# Designing a minibinder for SKP1-like protein 11

The target is SKP1-like protein 11 from Nicotiana.

Target sequence: MLTLTSSDGETFEVPRAVAFQSGTIRRICSGIEDAGTIPLINISSIILPELIQYLETSIADEWNAFKNFKAQLVNADLEKLKAFVRAATFLELPNLANAAAEAIKPMVNTDYEKSITQAFNF

Starting binder sequence: MDAEELLNEVREAIAEAKERGASPSEIYYEISEHLLDLLDEIDEDDPQALYVLAEMAIQLRRFLAANQ

Predicted structure:
């Protein structure tokens, strides 16, 4: 079990296997042998439970977990969507970050998509 | 930092890693860490920069998958 601490001080107990779906959490724990508590200083308790719910349910059925996460975005305002993008990117959950970004997409200029693709063209 | 600056920072980082002869795996981890650092520099009121960052994270993962 790992203790995840939100930016506003709430604590959440999460099995290591569930938490290690985050590349960021895996790296933090690999660098510190006795890391039992992980402060997520950029992730508030407003969104952290929904991210944890995805991670917990994705063990059994990732497709359904992702579908449920996306359904939660329908009722999220722009500030919450931005927070999800930041948190999911920080946790290295790019599918979740992309889902939140797609919900923001009607509000942003997508002219950068070609330049982004070109940056990764080796 | 705005979306254009973010894109240019990442493009420069990729170009530098490529010039050093970094492997795809090395590029993935180095750029992933760079994206996390840039997340702290993004204006919270700038959804454009957040969208660009999220798209770059996806493309980086696809790059690794295509080159393993």
């Amino acid at each position: 079990m790992l203790t995840l601490t939100s930016s506003d001080g709430e604590t959440f107990e999460v099995p290591r296997a569930v938490a290690f779906q985050s590349g960021t959490i895996r790296r933090i724990c690999s660098g510190i042998e006795d890391a039992g508590t992980i402060p997520l200083i950029n992730i508030s308790s407003i969104i952290l439970p929904e991210l944890i719910q995805y991670l917990e349910t994705s063990i059994a059925d990732e497709w359904n977990a992702f579908k449920n996460f996306k359904a939660q975005l329908v009722n999220a305002d722009l500030e919450k969507l931005k927070a999800f993008v930041r948190a999911a990117t920080f946790l290295e959950l790019p599918n979740l970050a992309n889902a939140a970004a797609e919900a923001i997409k009607p509000m942003v200029n997508t002219d950068y998509e070609k330049s982004i693709t070109q940056a990764f063209n080796f | 930092m705005d979306a254009e600056e973010l894109l240019n920072e990442v493009r420069e980082a990729i170009a530098e890693a490529k010039e050093r002869g970094a492997s795809p795996s090395e590029i993935y981890y180095e750029i992933s860490e760079h994206l996390l650092d840039l997340l702290d520099e993004i204006d919270e009121d700038d959804p454009q920069a957040l969208y660009v960052l999220a798209e770059m994270a996806i493309q980086l993962r696809r790059f690794l998958a295509a080159n393993q």

All structures and outcomes here come from computer predictions, and none has been confirmed by experiment.

## 1. What does M56D do in the binder's third helix?

It ranks lower than the starting design, which remains the running best. The substitution trades a flexible, hydrophobic methionine for a short, negatively charged aspartate. Neither version can be placed on the target with confidence, so there are no reliable contacts to explain the drop.

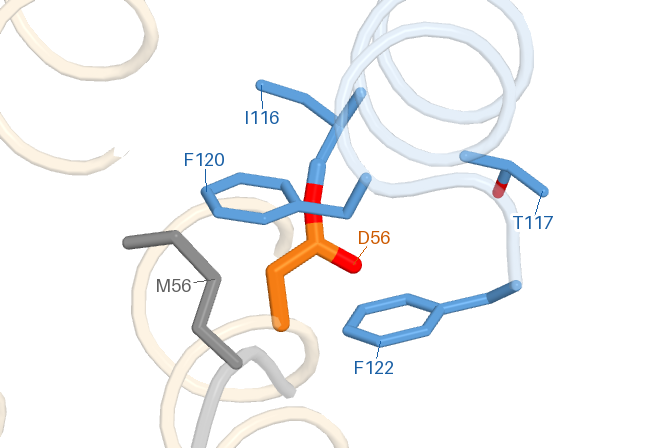
M56D with target residues I116, T117, F120 and F122, showing the old side chain in gray, the new one in orange and the target's residues in blue. These views use one predicted model apiece and draw its polar contacts as dashes; only those that persist from model to model count as bonds in the text.

## 2. How does P47D fare at the start of the third helix?

The ranking hardly moves, and the proline stays. Aspartate often suits the first turn of a helix, but the binder's position on the target is uncertain with either residue, so this step reveals little about the interface.

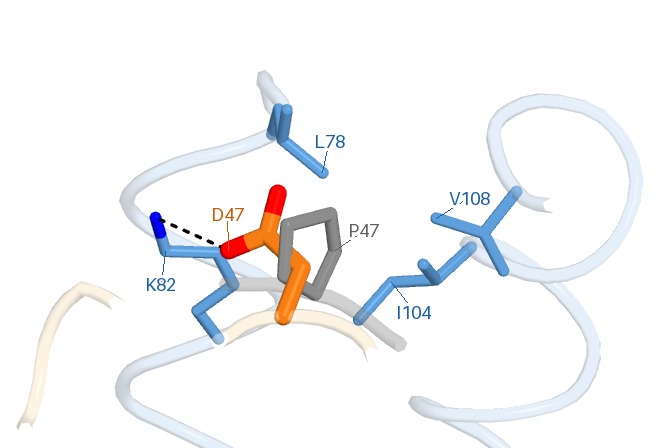
P47D with target residues L78, K82, I104 and V108.

## 3. What follows from S32K in the second helix?

It comes out far ahead in the prediction and becomes the running best. With serine, the binder had no dependable placement. With lysine it has one, and the new side chain lies against the target's E92 and forms a salt bridge with it. A long, positively charged side chain probably helps anchor the helix here, even though the target's R27, also positive, is nearby.

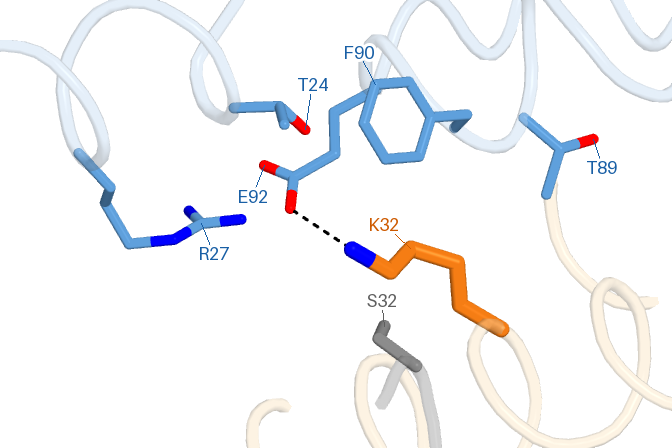
S32K with target residues T24, R27, T89, F90 and E92.

## 4. How does the calculation treat Y29R in the same helix?

It ranks about level with the running best, so the tyrosine is retained. Y29 only grazes the target's R27 and E92. The arginine ends up near R27, a like charge, and makes no salt bridge with E92. Extra positive charge on this helix evidently brings no automatic gain.

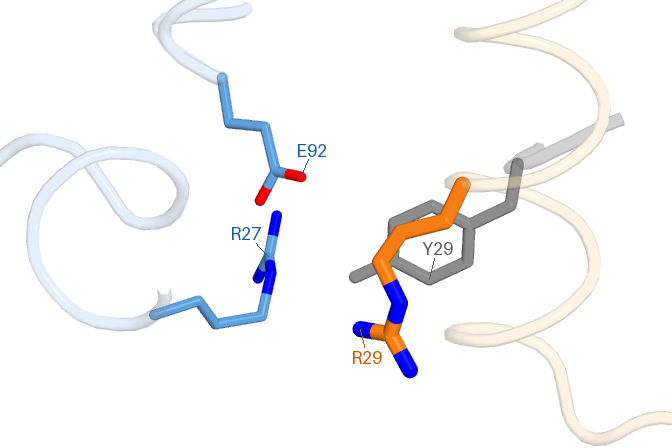
Y29R with target residues R27 and E92.

## 5. What happens with L50K in the third helix?

This substitution is strongly disfavored by the calculation and is dropped. The leucine nestles against the target's L78, K82 and I104, whereas the lysine version loses its reliable placement altogether. The likely reason is that a charge is pushed between hydrophobic side chains, next to a target lysine that would repel it.

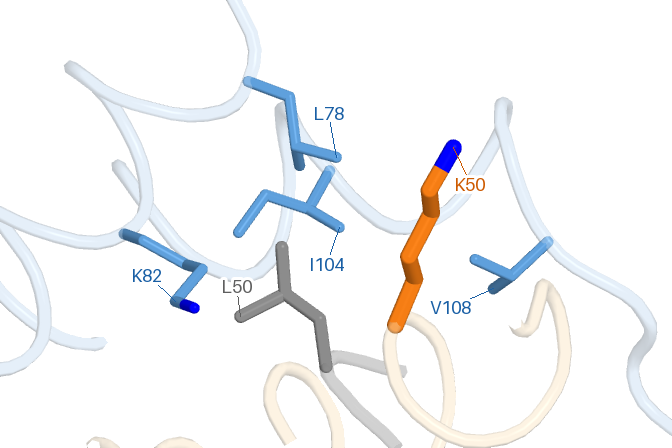
L50K with target residues L78, K82, I104 and V108.

## 6. What is the effect of E44L in the loop before the third helix?

It ranks far lower, and the glutamate stays. E44 sits close to the target's E79, a like charge. Leucine removes that pairing and rests against the target's L78, E79 and K82, so the contacts alone do not explain the loss. One possibility is that this loop, beside charged target residues, is better served by a polar side chain.

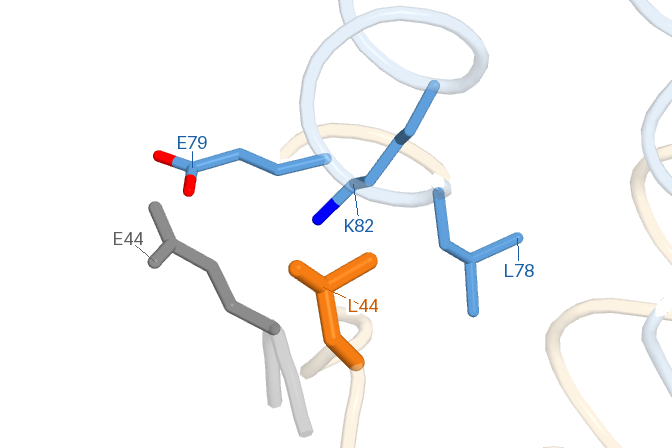
E44L with target residues L78, E79 and K82.

## 7. Where does E55K, in the third helix, leave the design?

It is expected to enhance affinity greatly, and it joins S32K in the running best. The glutamate forms a salt bridge with the target's K105 but also presses against the negatively charged E113. Lysine pairs with E113 instead and keeps the contact with the target's I116. Relief of the repulsion is a plausible source of the gain.

The wider interface shifts too. Binder Y28 and Y29 settle against the target's E92 and R27 respectively, and binder K32 gains a hydrogen bond to the target's T24. Binder L36, Y51 and A54 lose contact with the target's R86, T110 and I104, in that order.

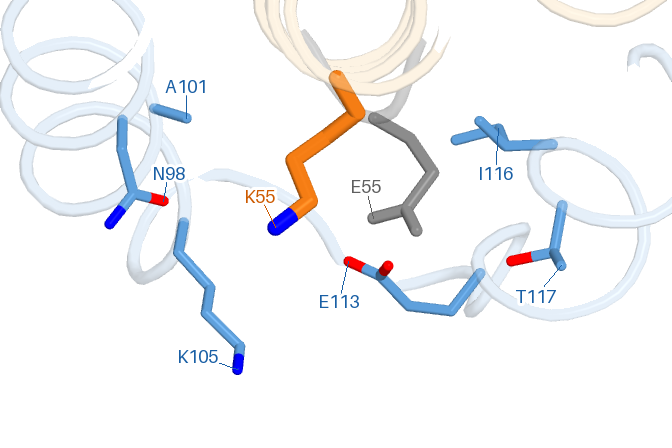
E55K with target residues N98, A101, K105, E113, I116 and T117.

## 8. How does I58V, one helical turn further on, compare?

The prediction is essentially unchanged, and isoleucine is kept. Valine is one carbon smaller but touches the same target residues, A97 and N98, which suggests that either branched side chain is adequate. Elsewhere, binder K55 gains a hydrogen bond to the target's N98, while binder Q48 loses its hold on the target's T110.

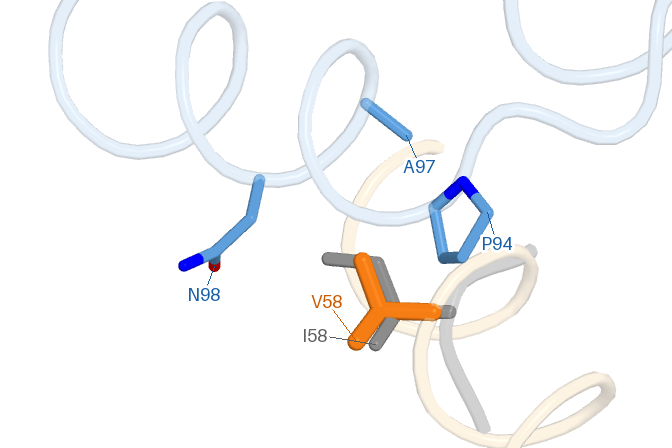
I58V with target residues P94, A97 and N98.

## 9. What comes of F63W near the end of the third helix?

It ranks higher and is carried forward with S32K and E55K. Phenylalanine lies against the target's F120, while tryptophan meets F122, the last residue of the target chain. The broader ring may cover this aromatic end of the target better. The target's E92 also gains a hydrogen bond from binder Y28 and a contact with binder R61, so the benefit may not be purely local.

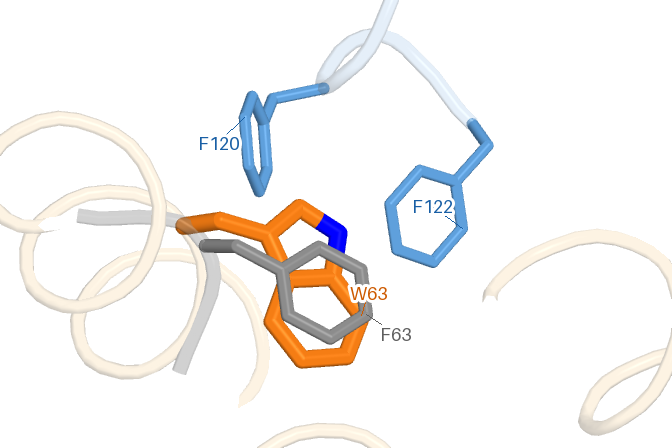
F63W with target residues F120 and F122.

## 10. What does L36T do in the second helix?

It comes out behind in the prediction and is set aside. In the running best, leucine fits against the target's R86, T89 and F90. The shorter, more polar threonine only brushes the target's N42 and T89. Lost hydrophobic contact probably explains the decline, and threonine is also less suited to a helix. New contacts from binder R11 and W63 to the target's A119 and F120 do not make up for it.

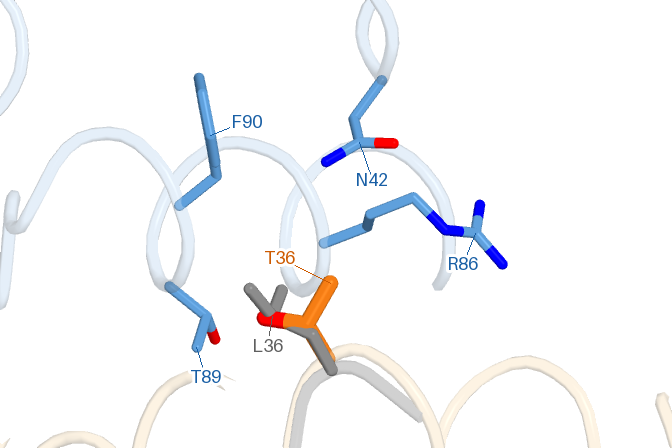
L36T with target residues N42, R86, T89 and F90.

## 11. How does K55F fare in the third helix?

The calculation has no clear preference, so lysine remains. Phenylalanine gives up the salt bridge with the target's E113 but lies against both E113 and I116. Elsewhere, binder V10 and I31 reach the target's F120, while binder Y28 and R61 loosen their hold on its E92.

Read alongside step 7, this suggests that removing the glutamate matters more than supplying a positive charge, although the new contacts could be compensating for the lost salt bridge.

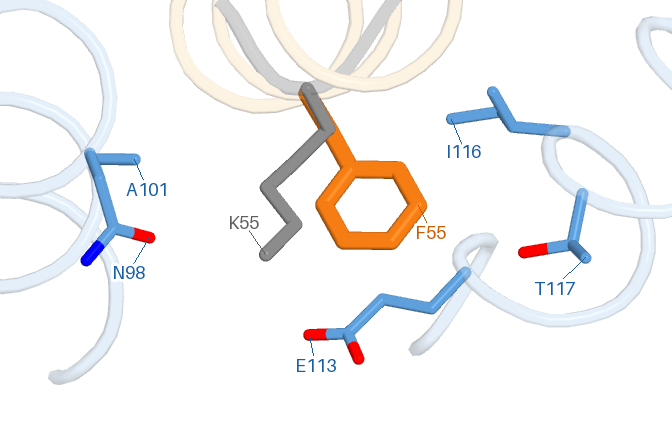
K55F with target residues N98, A101, E113, I116 and T117.

## 12. What follows from R11V in the first helix?

Predicted affinity stays about the same, and the substitution is not adopted. Arginine makes only glancing contact with the target's S115 and A119, whereas valine sits snugly against A119. Meanwhile, binder Y51 gains the target's D111, and binder L39 loses the target's V85. Position 11 seems to lie at a tolerant edge of the interface.

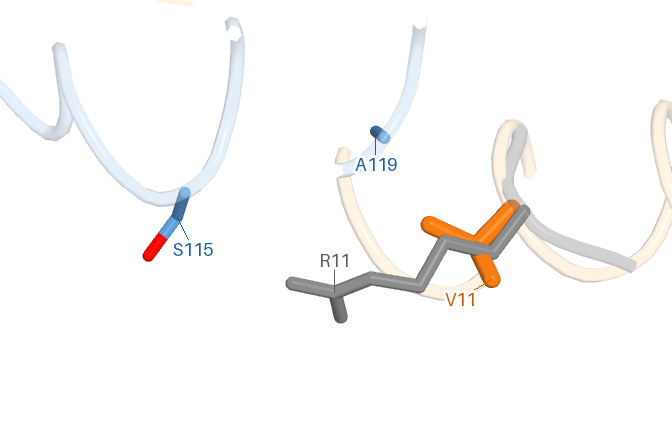
R11V with target residues S115 and A119.

## 13. What is the effect of I42M in the loop after the second helix?

It ranks alongside the running best, which keeps its isoleucine. I42 scarcely reaches the target's K82, and the longer, more flexible methionine lies against it. That closer fit brings no net gain, perhaps because it is peripheral or because binder Y51 also loses its hydrogen bond to the target's E113.

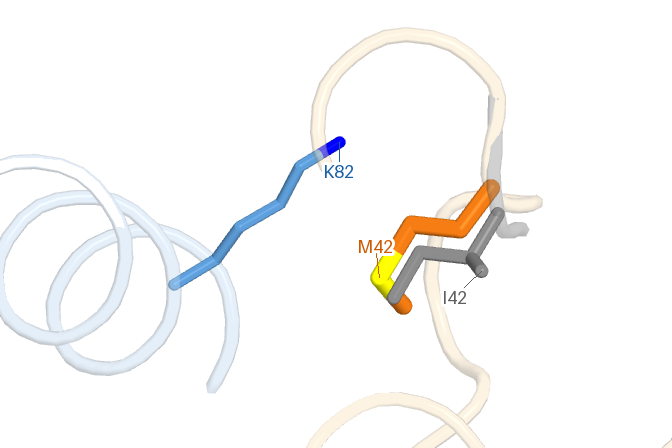
I42M with target residues R11-free K82.

## 14. How does the calculation treat D46N in the same loop?

It is neither favored nor disfavored, and aspartate stays. Asparagine has nearly the same shape without the charge, and both residues only skim the target's L78. The charge at this position appears to matter little.

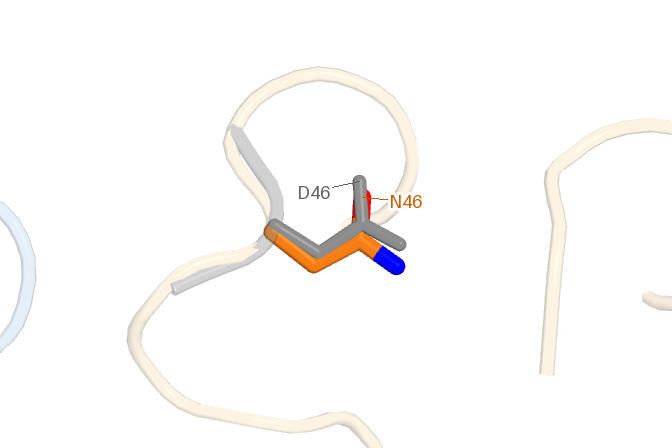
D46N, with no target residue close enough to be drawn.

## 15. What happens with M56W in the third helix?

The design comes out roughly even, so methionine is retained. M56 rests against the target's I116 and F120. Tryptophan keeps both and adds A119, though other contacts are lost, including the hydrogen bond from binder Y28 to the target's E92.

This hydrophobic patch apparently accepts a larger ring without rewarding it. Its character could also explain why aspartate ranks lower in step 1, although that comparison lacks reliable structures.

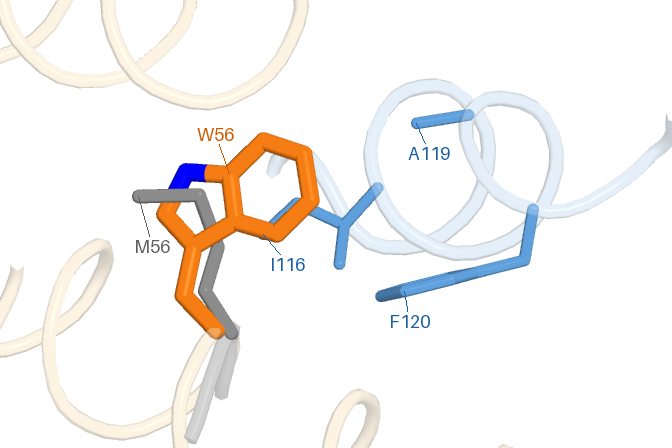
M56W with target residues I116, A119 and F120.

## 16. Where does E44N leave the design?

The ranking holds steady, and the substitution is not carried forward. Asparagine removes the like-charge pairing with the target's E79 and forms a hydrogen bond to its K82. Negative charge therefore seems unnecessary here. Together with step 6, this fits a preference for a polar side chain, though leucine was tested in an earlier version of the binder.

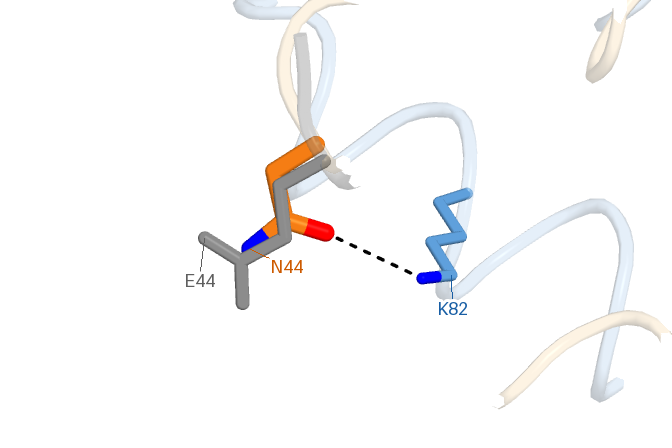
E44N with target residue K82.

## 17. How does L7I compare in the first helix?

It makes no appreciable difference to the prediction, and leucine stays. Both isomers lie against the target's Y112, S115 and I116, so hydrophobic bulk may matter more than where the side chain branches. Elsewhere, binder V10 gains contact with the target's F120, while binder Y28 and Y51 lose hydrogen bonds to its E92 and E113.

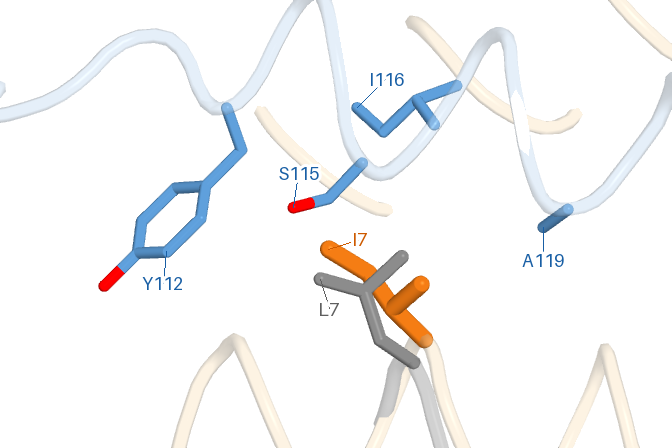
L7I with target residues Y112, S115, I116 and A119.

## What the predictions favor against this target

The best design overall carries S32K, E55K and F63W. It ranks far higher than the starting design, and its interface is predicted with confidence.

Final binder sequence: MDAEELLNEVREAIAEAKERGASPSEIYYEIKEHLLDLLDEIDEDDPQALYVLAKMAIQLRRWLAANQ

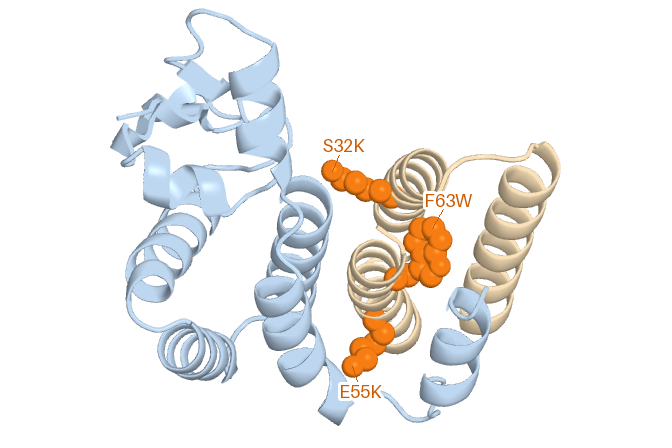
The whole final complex, with the target in pale blue, the binder in pale orange and the side chains that differ from the start as orange spheres.

The largest predicted gains come beside two target glutamates. Binder position 32 favors a lysine that reaches the target's E92, which binder Y28 and R61 also engage. Position 55, facing the target's E113 and I116, does about equally well with lysine or phenylalanine and much worse with glutamate.

Hydrophobic side chains carry much of the remaining modelled interface. Binder L50 fits among the target's L78, L81, K82, V85 and I104, and binder L36 covers its R86, T89 and F90. Binder positions 7 and 56 accept more than one hydrophobic residue against the target's Y112 to F120 stretch, and position 63 favors tryptophan over phenylalanine beside the target's F122.

The predictions argue against lysine at binder position 50, threonine at 36, glutamate at 55 and, less certainly, aspartate at 56. They also disfavor leucine at loop position 44, where either polar residue tested is acceptable. Closer contact at binder positions 11 and 42 brings no predicted gain, so the priorities are compatible charges near the target's E92 and E113 and well-filled hydrophobic patches.